# Shaping a minibinder for a CENP-V/GFA protein

The target was a bacterial CENP-V/GFA domain-containing protein: MAQAKDMREGGCLCGAVRYRVDMTHAIHSTCHCRHCQKTHGAPFGMFTNVPVAAFTWLSRPEGEAHASRRAVRRFCKECGTPMTWEAPEYPDQQSFSSTTLDDPGGLTVAHELYTSRRLPFIAPIAGARQYETE

The starting design was a 78-residue minibinder: GIFDVDIDKLSDKEVYEYAKKVYEELSDKIKNGEKLDVDSKDMEKLIKKLEDNGHYKAYRKIYFVYALYELFEEAKNQ

Co-folded model of the target and the binder:
């Protein structure tokens, strides 16, 4: 059965980095781990995962940071916007910062990760599955 | 389903081990451009069981390797 395409675009704050993404199979998650809190300067990070073939850079980021030996975070070198997270462990998917979509308002969060690290003033998202780690 | 397994009867540990085998098979089919003879209902059932049982990492790997497989199969249609 064919699914209708759900093509979206997004980018960094300043416009230097842009992408196009097919959202048909997208899964949206929050992550409360300390790495996500620090890299986003926020109580949590919000990520969208899609199949790797569904994501296309229109203008690639040159900013690259290694949060670990194996994981790469890409960001806009001009304005600092965190864009993507990539690791060899997950070769079939692309993870990107959900709020870099041009229109992020209609997303449904399916999962919350590392909820054991959730800051006490942040409420859980209703309807999302809760995972203490991972 | 894949390997003639009744997913509903698998224990939590068994479903995790089964998922690892399914991931390897799907990865090989994608790499070789081959079609996997699998019932989509069985895949949906496996994905849901992994999600419900807290196997998020395995869920994530299975969900997206299967989604990638589906995209490639759809691209073959005209």
């Amino acid at each position: 059965m064919a699914q209708a395409k759900d093509m979206r675009e997004g980018g960094c704050l300043c416009g230097a980095v842009r992408y196009r993404v097919d959202m048909t199979h997208a899964i949206h998650s929050t992550c409360h781990c300390r790495h996500c809190q620090k890299t986003h300067g926020a109580p949590f990070g919000m990520f969208t995962n899609v199949p790797v073939a569904a994501f296309t850079w229109l203008s690639r980021p040159e900013g690259e940071a290694h949060a670990s030996r194996r994981a790469v975070r890409r960001f806009c070198k001009e304005c600092g916007t965190p864009m993507t997270w990539e690791a060899p462990e997950y070769p079939d998917q692309q993870s990107f910062s959900s709020t870099t979509l041009d229109d992020p308002g209609g997303l449904t969060v399916a999962h919350e990760l590392y909820t054991s690290r959730r800051l006490p003033f942040i409420a859980p998202i209703a309807g999302a599955r809760q995972y203490e780690t991972e | 389903g894949i390997f003639d397994v009744d997913i509903d009867k698998l224990s939590d540990k068994e479903v995790y081990e089964y998922a690892k085998k399914v991931y390897e098979e799907l990865s090989d089919k994608i790499k070789n451009g081959e079609k996997l003879d699998v019932d989509s209902k069985d895949m949906e059932k496996l994905i849901k069981k992994l999600e419900d049982n807290g196997h998020y990492k395995a869920y994530r790997k299975i969900y997206f390797v299967y989604a990638l497989y589906e995209l490639f199969e759809e691209a073959k249609n005209q």

The binder's third helix lay across a largely nonpolar patch around the target's Ile27, Val50 and Pro51, between the target's His25 and its acidic Glu89–Asp92 loop. The second helix approached a flank formed by the target's His111, Arg129 and Tyr131. Every structure and outcome here was computed, and none was confirmed by experiment. All changes were to the binder, each candidate being made from, and compared with, the best design so far.

## The third helix and the central patch

The first candidate carried Tyr23→Phe, Lys57→Arg, Tyr63→Phe and Glu70→Asp. The tyrosines had hydrogen-bonded to the target's Asp92 and His25 backbone, and Lys57 had formed a salt bridge with its Glu89. By the model, this candidate was less likely to bind. All three links disappeared, two because phenylalanine lacks a hydroxyl, and their combined loss probably mattered.

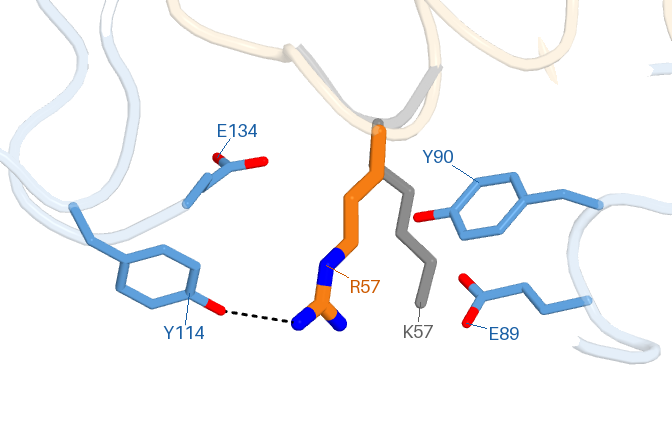
Lys57→Arg near the target's Glu89, Tyr90 and Glu134, with the old side chain gray, the new one orange and target residues blue. In every panel, a dashed line is a polar contact in that particular model; the description keeps to bonds found in a majority of the models.

Next came Arg60→Met and Ala75→Arg. Arg60 had touched the target's Tyr90 and Gln93; Ala75 had no steady partner. The model judged binding more likely, and both changes were kept. Met60 settled against the target's Ile27 and Asn49, while Arg75 hydrogen-bonded to its Ala53 backbone. Nonpolar packing, the added anchor or both may have helped.

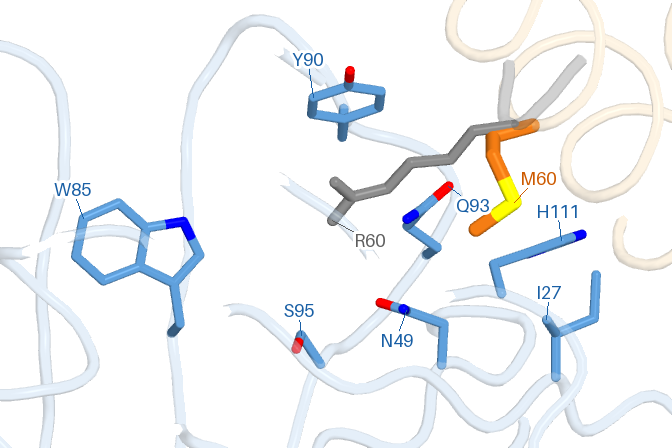
Arg60→Met among the target's Ile27, Asn49, Tyr90 and Gln93.

Phe64→Met and Leu71→Ile arrived with Glu17→Asp and Asp42→Thr, both outside the interface. Phe64 had covered the central patch, and Leu71 the target's Ala53 and Ala54. Predicted more likely to bind, this candidate became the best design so far. Met64 kept the same partners, perhaps fitting them more flexibly, and Ile71 met the target's Pro51, though no single change could be credited.

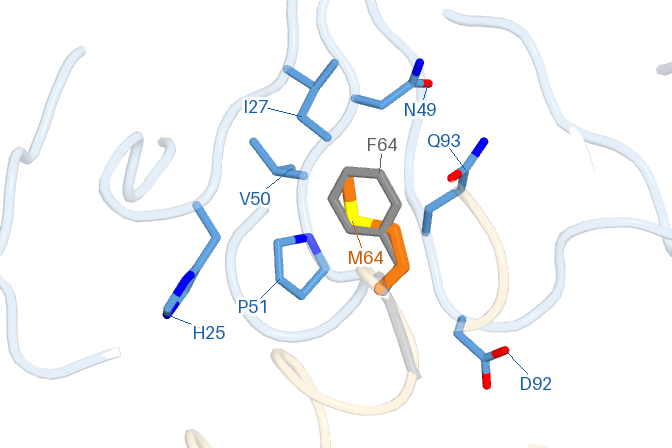
Phe64→Met beside the target's Ile27, Asn49 and Pro51.

Then came Tyr56→Glu, Lys57→Pro, Val65→Pro and Phe72→Val, at positions touching the target's His111, Glu89, Asp92 and Ala53, respectively. Binding became far less likely, and the model could not place the binder reliably. Proline cannot donate a backbone hydrogen bond, so two of them plausibly disrupted the helix.

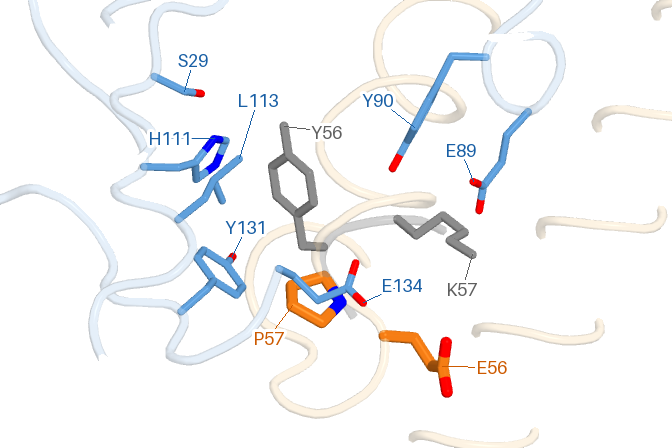
Tyr56→Glu and Lys57→Pro, laid onto the earlier design's pose, near the target's Glu89 and His111.

Another candidate combined Tyr56→Phe, Tyr63→Glu, Met64→Phe and Leu68→Val. Tyr56 had rested on the flank, Tyr63 and Met64 on the central patch, and Leu68 along the target's Pro51–Ala53. It was less likely to bind, by the model. Glu63 lost the hydrogen bond to the target's His25, and Val68 fell short of its Val52 and Ala53, suggesting thinner coverage.

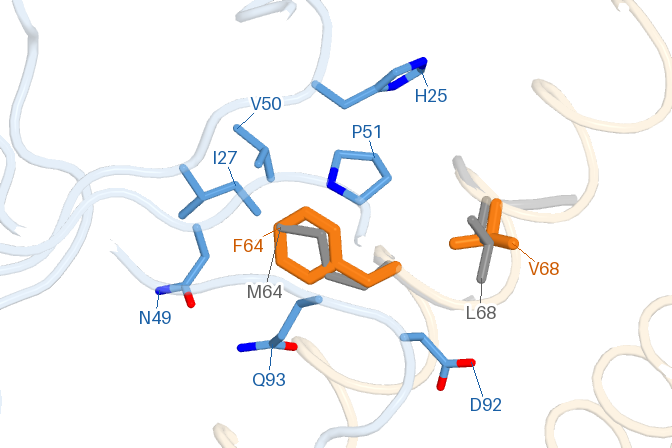
Met64→Phe and Leu68→Val by the target's Ile27, Pro51 and Asp92.

Tyr59→Glu, Met60→Gln, Tyr66→Phe and Arg75→Phe followed. The first two positions had shared the target's Ile27, and the others had reached its Met1 and Ala53. The predicted chance of binding fell. Glu59 hydrogen-bonded to the target's Tyr131, but Gln60 only grazed the surface and neither phenylalanine found a partner. One new bond apparently could not repay those losses.

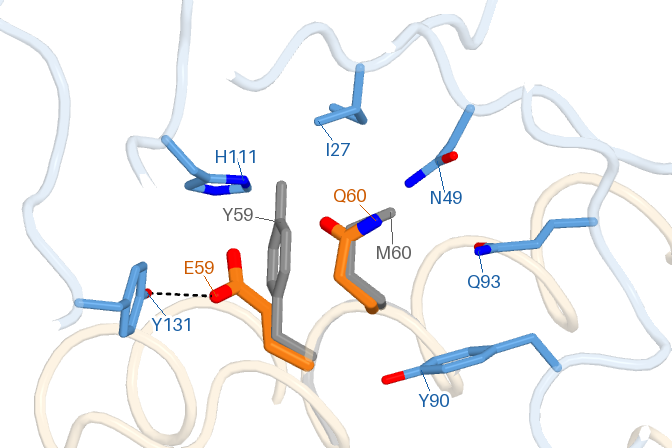
Met60→Gln and Tyr59→Glu near the target's Ile27, His111 and Tyr131.

## The Arg129 flank and the rim

Asp52→Arg, Lys57→Arg, Tyr63→Asn and Phe72→Pro replaced residues that had paired with the target's Arg129 and Glu89 and touched its His25 and Ala53. The model found this candidate far less likely to bind. The salt bridges to the target's Arg129 and Glu89 vanished. Positive charge facing an arginine and a proline within the helix were both plausible causes.

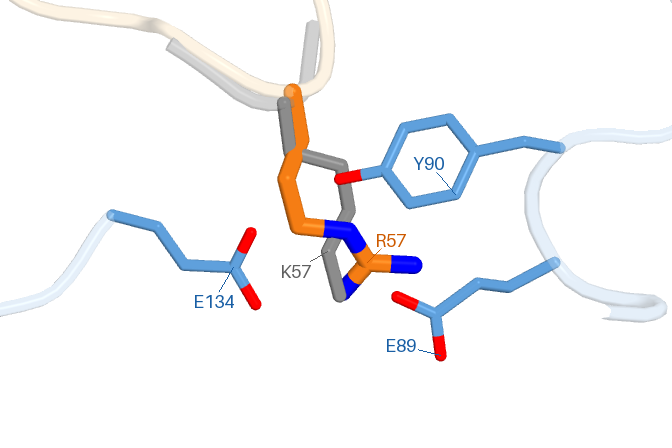
Lys57→Arg beside the target's Glu89, Tyr90 and Glu134.

Glu51→Leu was paired with Tyr63→His. Glu51 had bonded to the target's Arg129 and His111, and Tyr63 to its His25 backbone. Binding was about as likely as before, by the model, and neither change was kept. Leu51 still leaned on the target's Arg129 and His63 preserved the backbone bond, so Glu51's salt bridge seemed dispensable here.

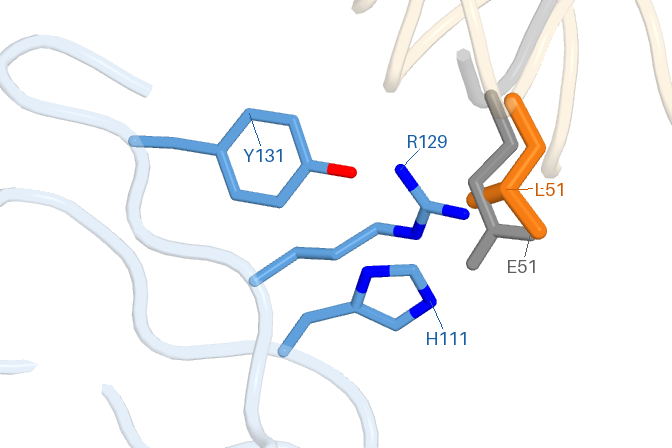
Glu51→Leu with the target's His111, Arg129 and Tyr131.

The next candidate carried Glu51→Gln and Tyr56→Val on the flank, plus Tyr66→Trp and Ala67→Gly, where the old residues had touched the target's Met1, His25 and Pro51. Its predicted prospects were essentially unchanged, and it was set aside. Val56 retained most of the flank packing, and new contacts from Tyr59 and Met60 to the target's His111 perhaps offset lost bonds to its Glu89 and His25.

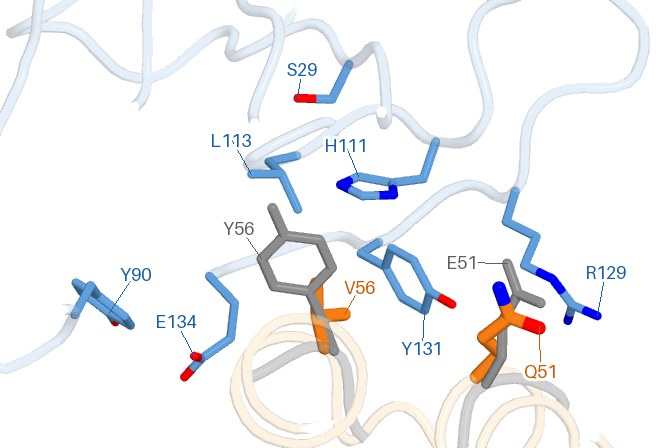
Tyr56→Val and Glu51→Gln near the target's His111, Leu113, Arg129 and Tyr131.

Asp52→Pro, Tyr59→Asp, Met64→Gln and Val65→Ile altered contacts running from the target's Arg129 across the central patch to its Asp92. This candidate was far less likely to bind, with no dependable arrangement in the model. A helical proline and polar groups facing nonpolar surface could each have contributed.

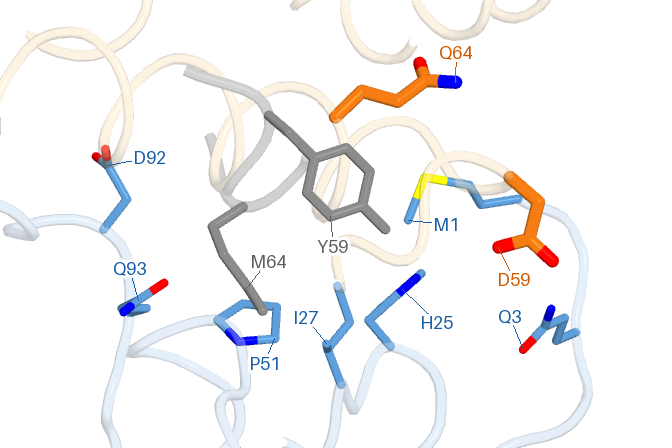
Met64→Gln and Tyr59→Asp, laid onto the earlier design's pose, near the target's Ile27 and Pro51.

Asp8→Glu and Ser40→Asp involved residues with no lasting target contact. The model saw little difference in the chance of binding, so the best design so far stood. Neither new side chain engaged the target, which probably explained the result.

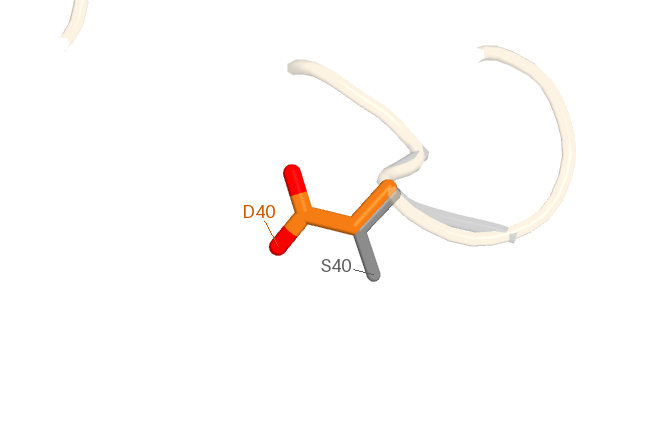
Ser40→Asp, with no target residue close enough to be drawn.

## The centre and its neighbouring loops

Asp52→Ile, Met64→Arg, Val65→Ala and Phe72→Gln replaced partners of the target's Arg129, central patch, Asp92 and Ala53. The modelled likelihood of binding dropped sharply. Arg64 hydrogen-bonded to the target's His25 and Asn49, but placing a charge in that patch was probably costly. Position 52 also lost its salt bridge, and Tyr23 released the target's Asp92.

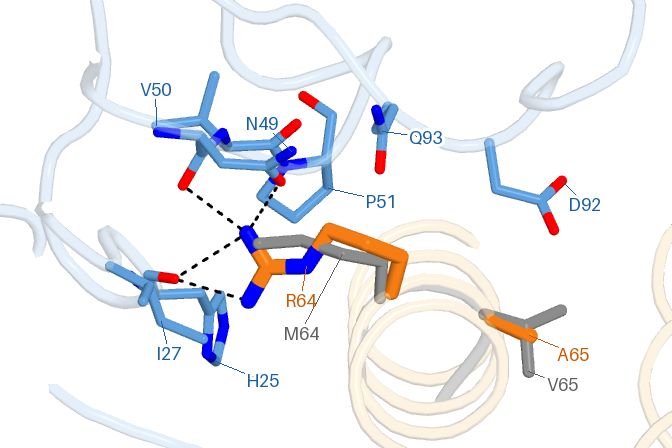
Met64→Arg and Val65→Ala among the target's His25, Asn49 and Asp92.

Next were Tyr56→Lys, Tyr59→Trp, Tyr63→Val and Glu70→Lys. The tyrosines had stretched from the flank to the target's His25, while Glu70 had hardly made contact. By the model, binding was less likely. Lys56 and Trp59 retained most contacts, so Val63's retreat from the target's His25 and Glu51's lost bonds on the flank seemed likelier causes.

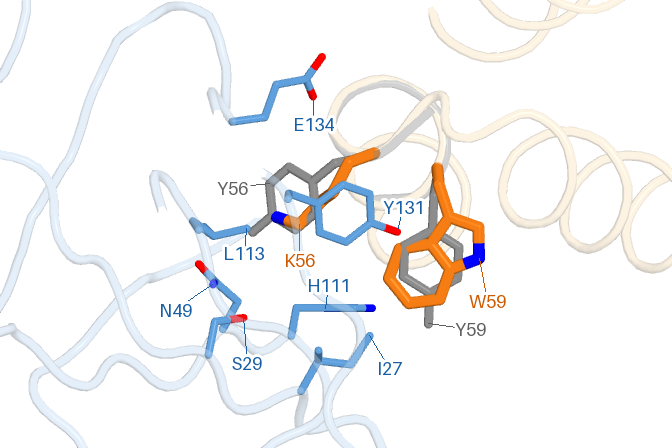
Tyr56→Lys and Tyr59→Trp near the target's Ile27, His111 and Leu113.

Tyr63→Trp and Tyr66→His changed residues resting on the target's His25 and Met1. This candidate was predicted to be about equally likely to bind and was not adopted. Trp63 kept the backbone hydrogen bond, presumably through its ring NH. His66 lost the target's Met1, apparently a minor contact.

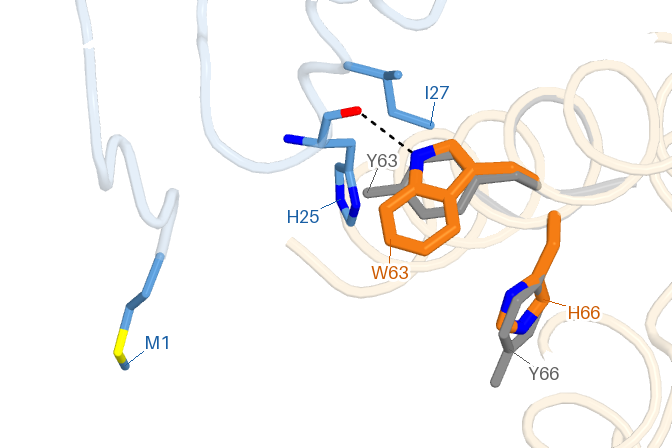
Tyr63→Trp and Tyr66→His with the target's Met1, His25 and Ile27.

Glu51→His and Tyr56→Asp on the flank came with Lys57→Arg and Tyr63→Phe, at positions bonded to the target's Glu89 and His25. The model rated binding far less likely. Both bonds went, and Asp56 touched only the target's Tyr131. A short acid probably suited the surface around the target's Leu113 and Glu134 poorly.

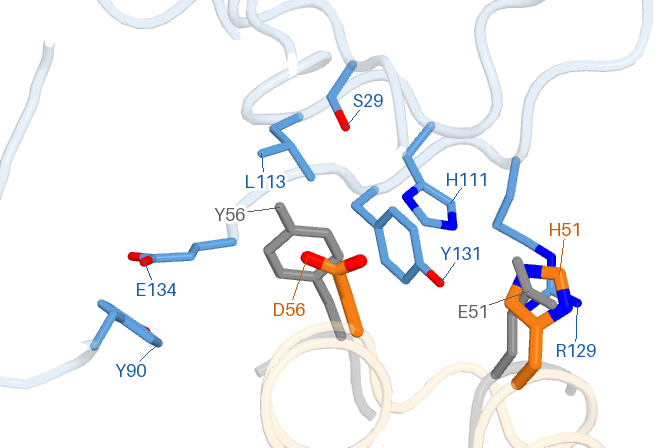
Tyr56→Asp and Glu51→His near the target's Leu113, Arg129 and Tyr131.

Met64→Asn and Val65→Leu altered neighbours that had covered the central patch and the target's Asp92. The result was less likely to bind, by the model. Asn64 hydrogen-bonded to the target's Gln93 but left its Ile27, Val50 and Pro51, while Leu65 merely brushed its Asp92. Lost nonpolar packing was the probable cost.

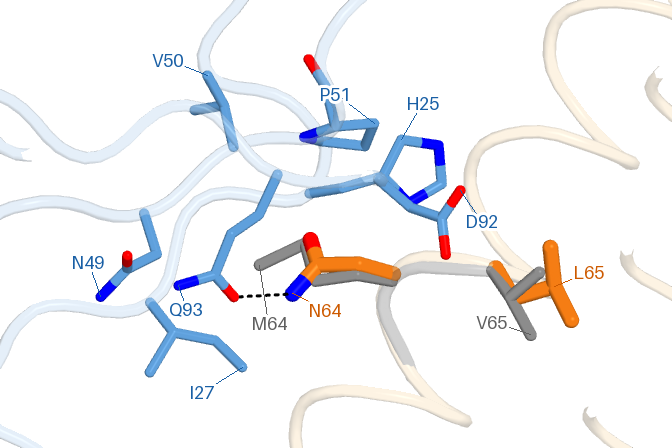
Met64→Asn and Val65→Leu beside the target's Pro51, Asp92 and Gln93.

Tyr56→Trp and Arg75→Pro sat at opposite ends of the third helix, where the old residues had met the flank and the target's Ala53. The computed chance of binding declined. Trp56 gained a hydrogen bond to the target's His111, but Pro75 lost the backbone anchor, which may have outweighed it.

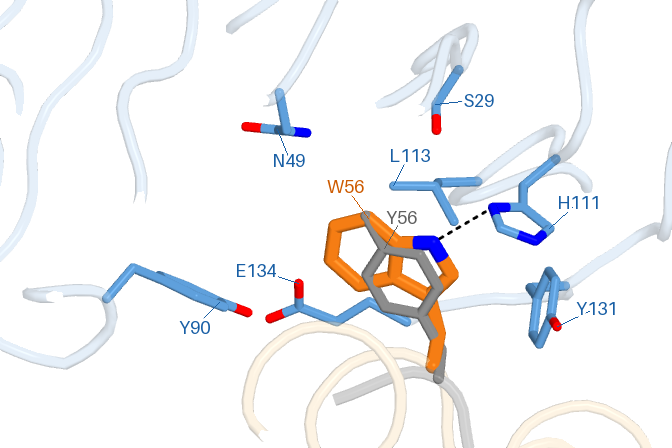
Tyr56→Trp among the target's Tyr90, His111 and Tyr131.

Glu51→Ile, Tyr63→Phe, Met64→Leu and Tyr66→Thr replaced partners of the target's Arg129, His25, central patch and Met1. Binding looked far less likely to the model. Leu64 missed the target's Ile27 and Asp92, and polar links to its Arg129, His111, His25 and Glu89 disappeared. Several of these losses had been tolerated earlier, hinting that leucine's branched shape contributed.

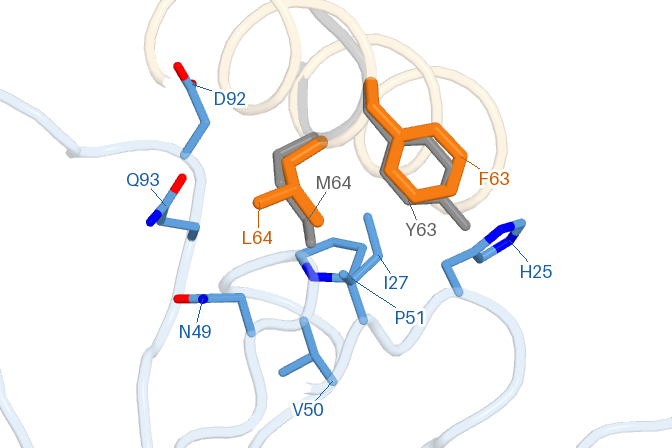
Met64→Leu and Tyr63→Phe near the target's His25, Ile27 and Pro51.

## The whole interface

The best design overall was the third candidate, carrying Glu17→Asp, Asp42→Thr, Arg60→Met, Phe64→Met, Leu71→Ile and Ala75→Arg. Its interface was confidently predicted, and by the model it was more likely to bind than the start.

Its sequence was: GIFDVDIDKLSDKEVYDYAKKVYEELSDKIKNGEKLDVDSKTMEKLIKKLEDNGHYKAYMKIYMVYALYEIFEERKNQ

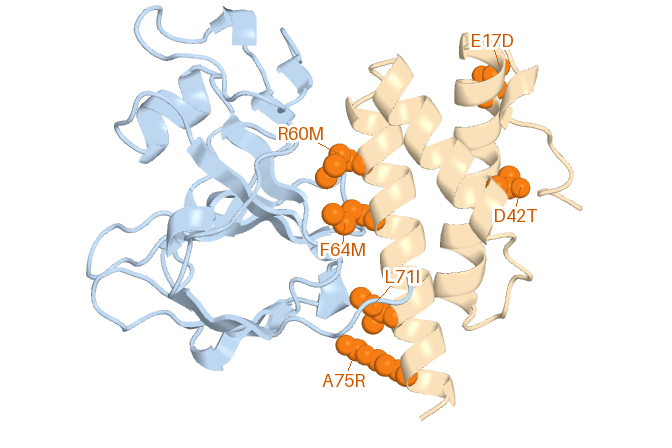
The final complex, with the target pale blue, the binder pale orange and side chains that differ from the start as orange spheres.

Because changes came in groups, the preferences at each binder position remained inferences. The predictions favored an intact helix with a nonpolar face: methionines at 60 and 64 over the target's Ile27 and Asn49, supported by Val65, Leu68, Ile71 and Phe72. Around that face, they favored tyrosines at 56 and 59, a ring able to donate a hydrogen bond at 63, and polar anchors from Tyr23, Asp52, Lys57 and Arg75. Positions 51 and 66 appeared more forgiving. The predictions disfavored candidates with prolines in the contacting helices, acids at 56 or 59, polar or charged residues at 64, or several anchors removed without new contacts to compensate.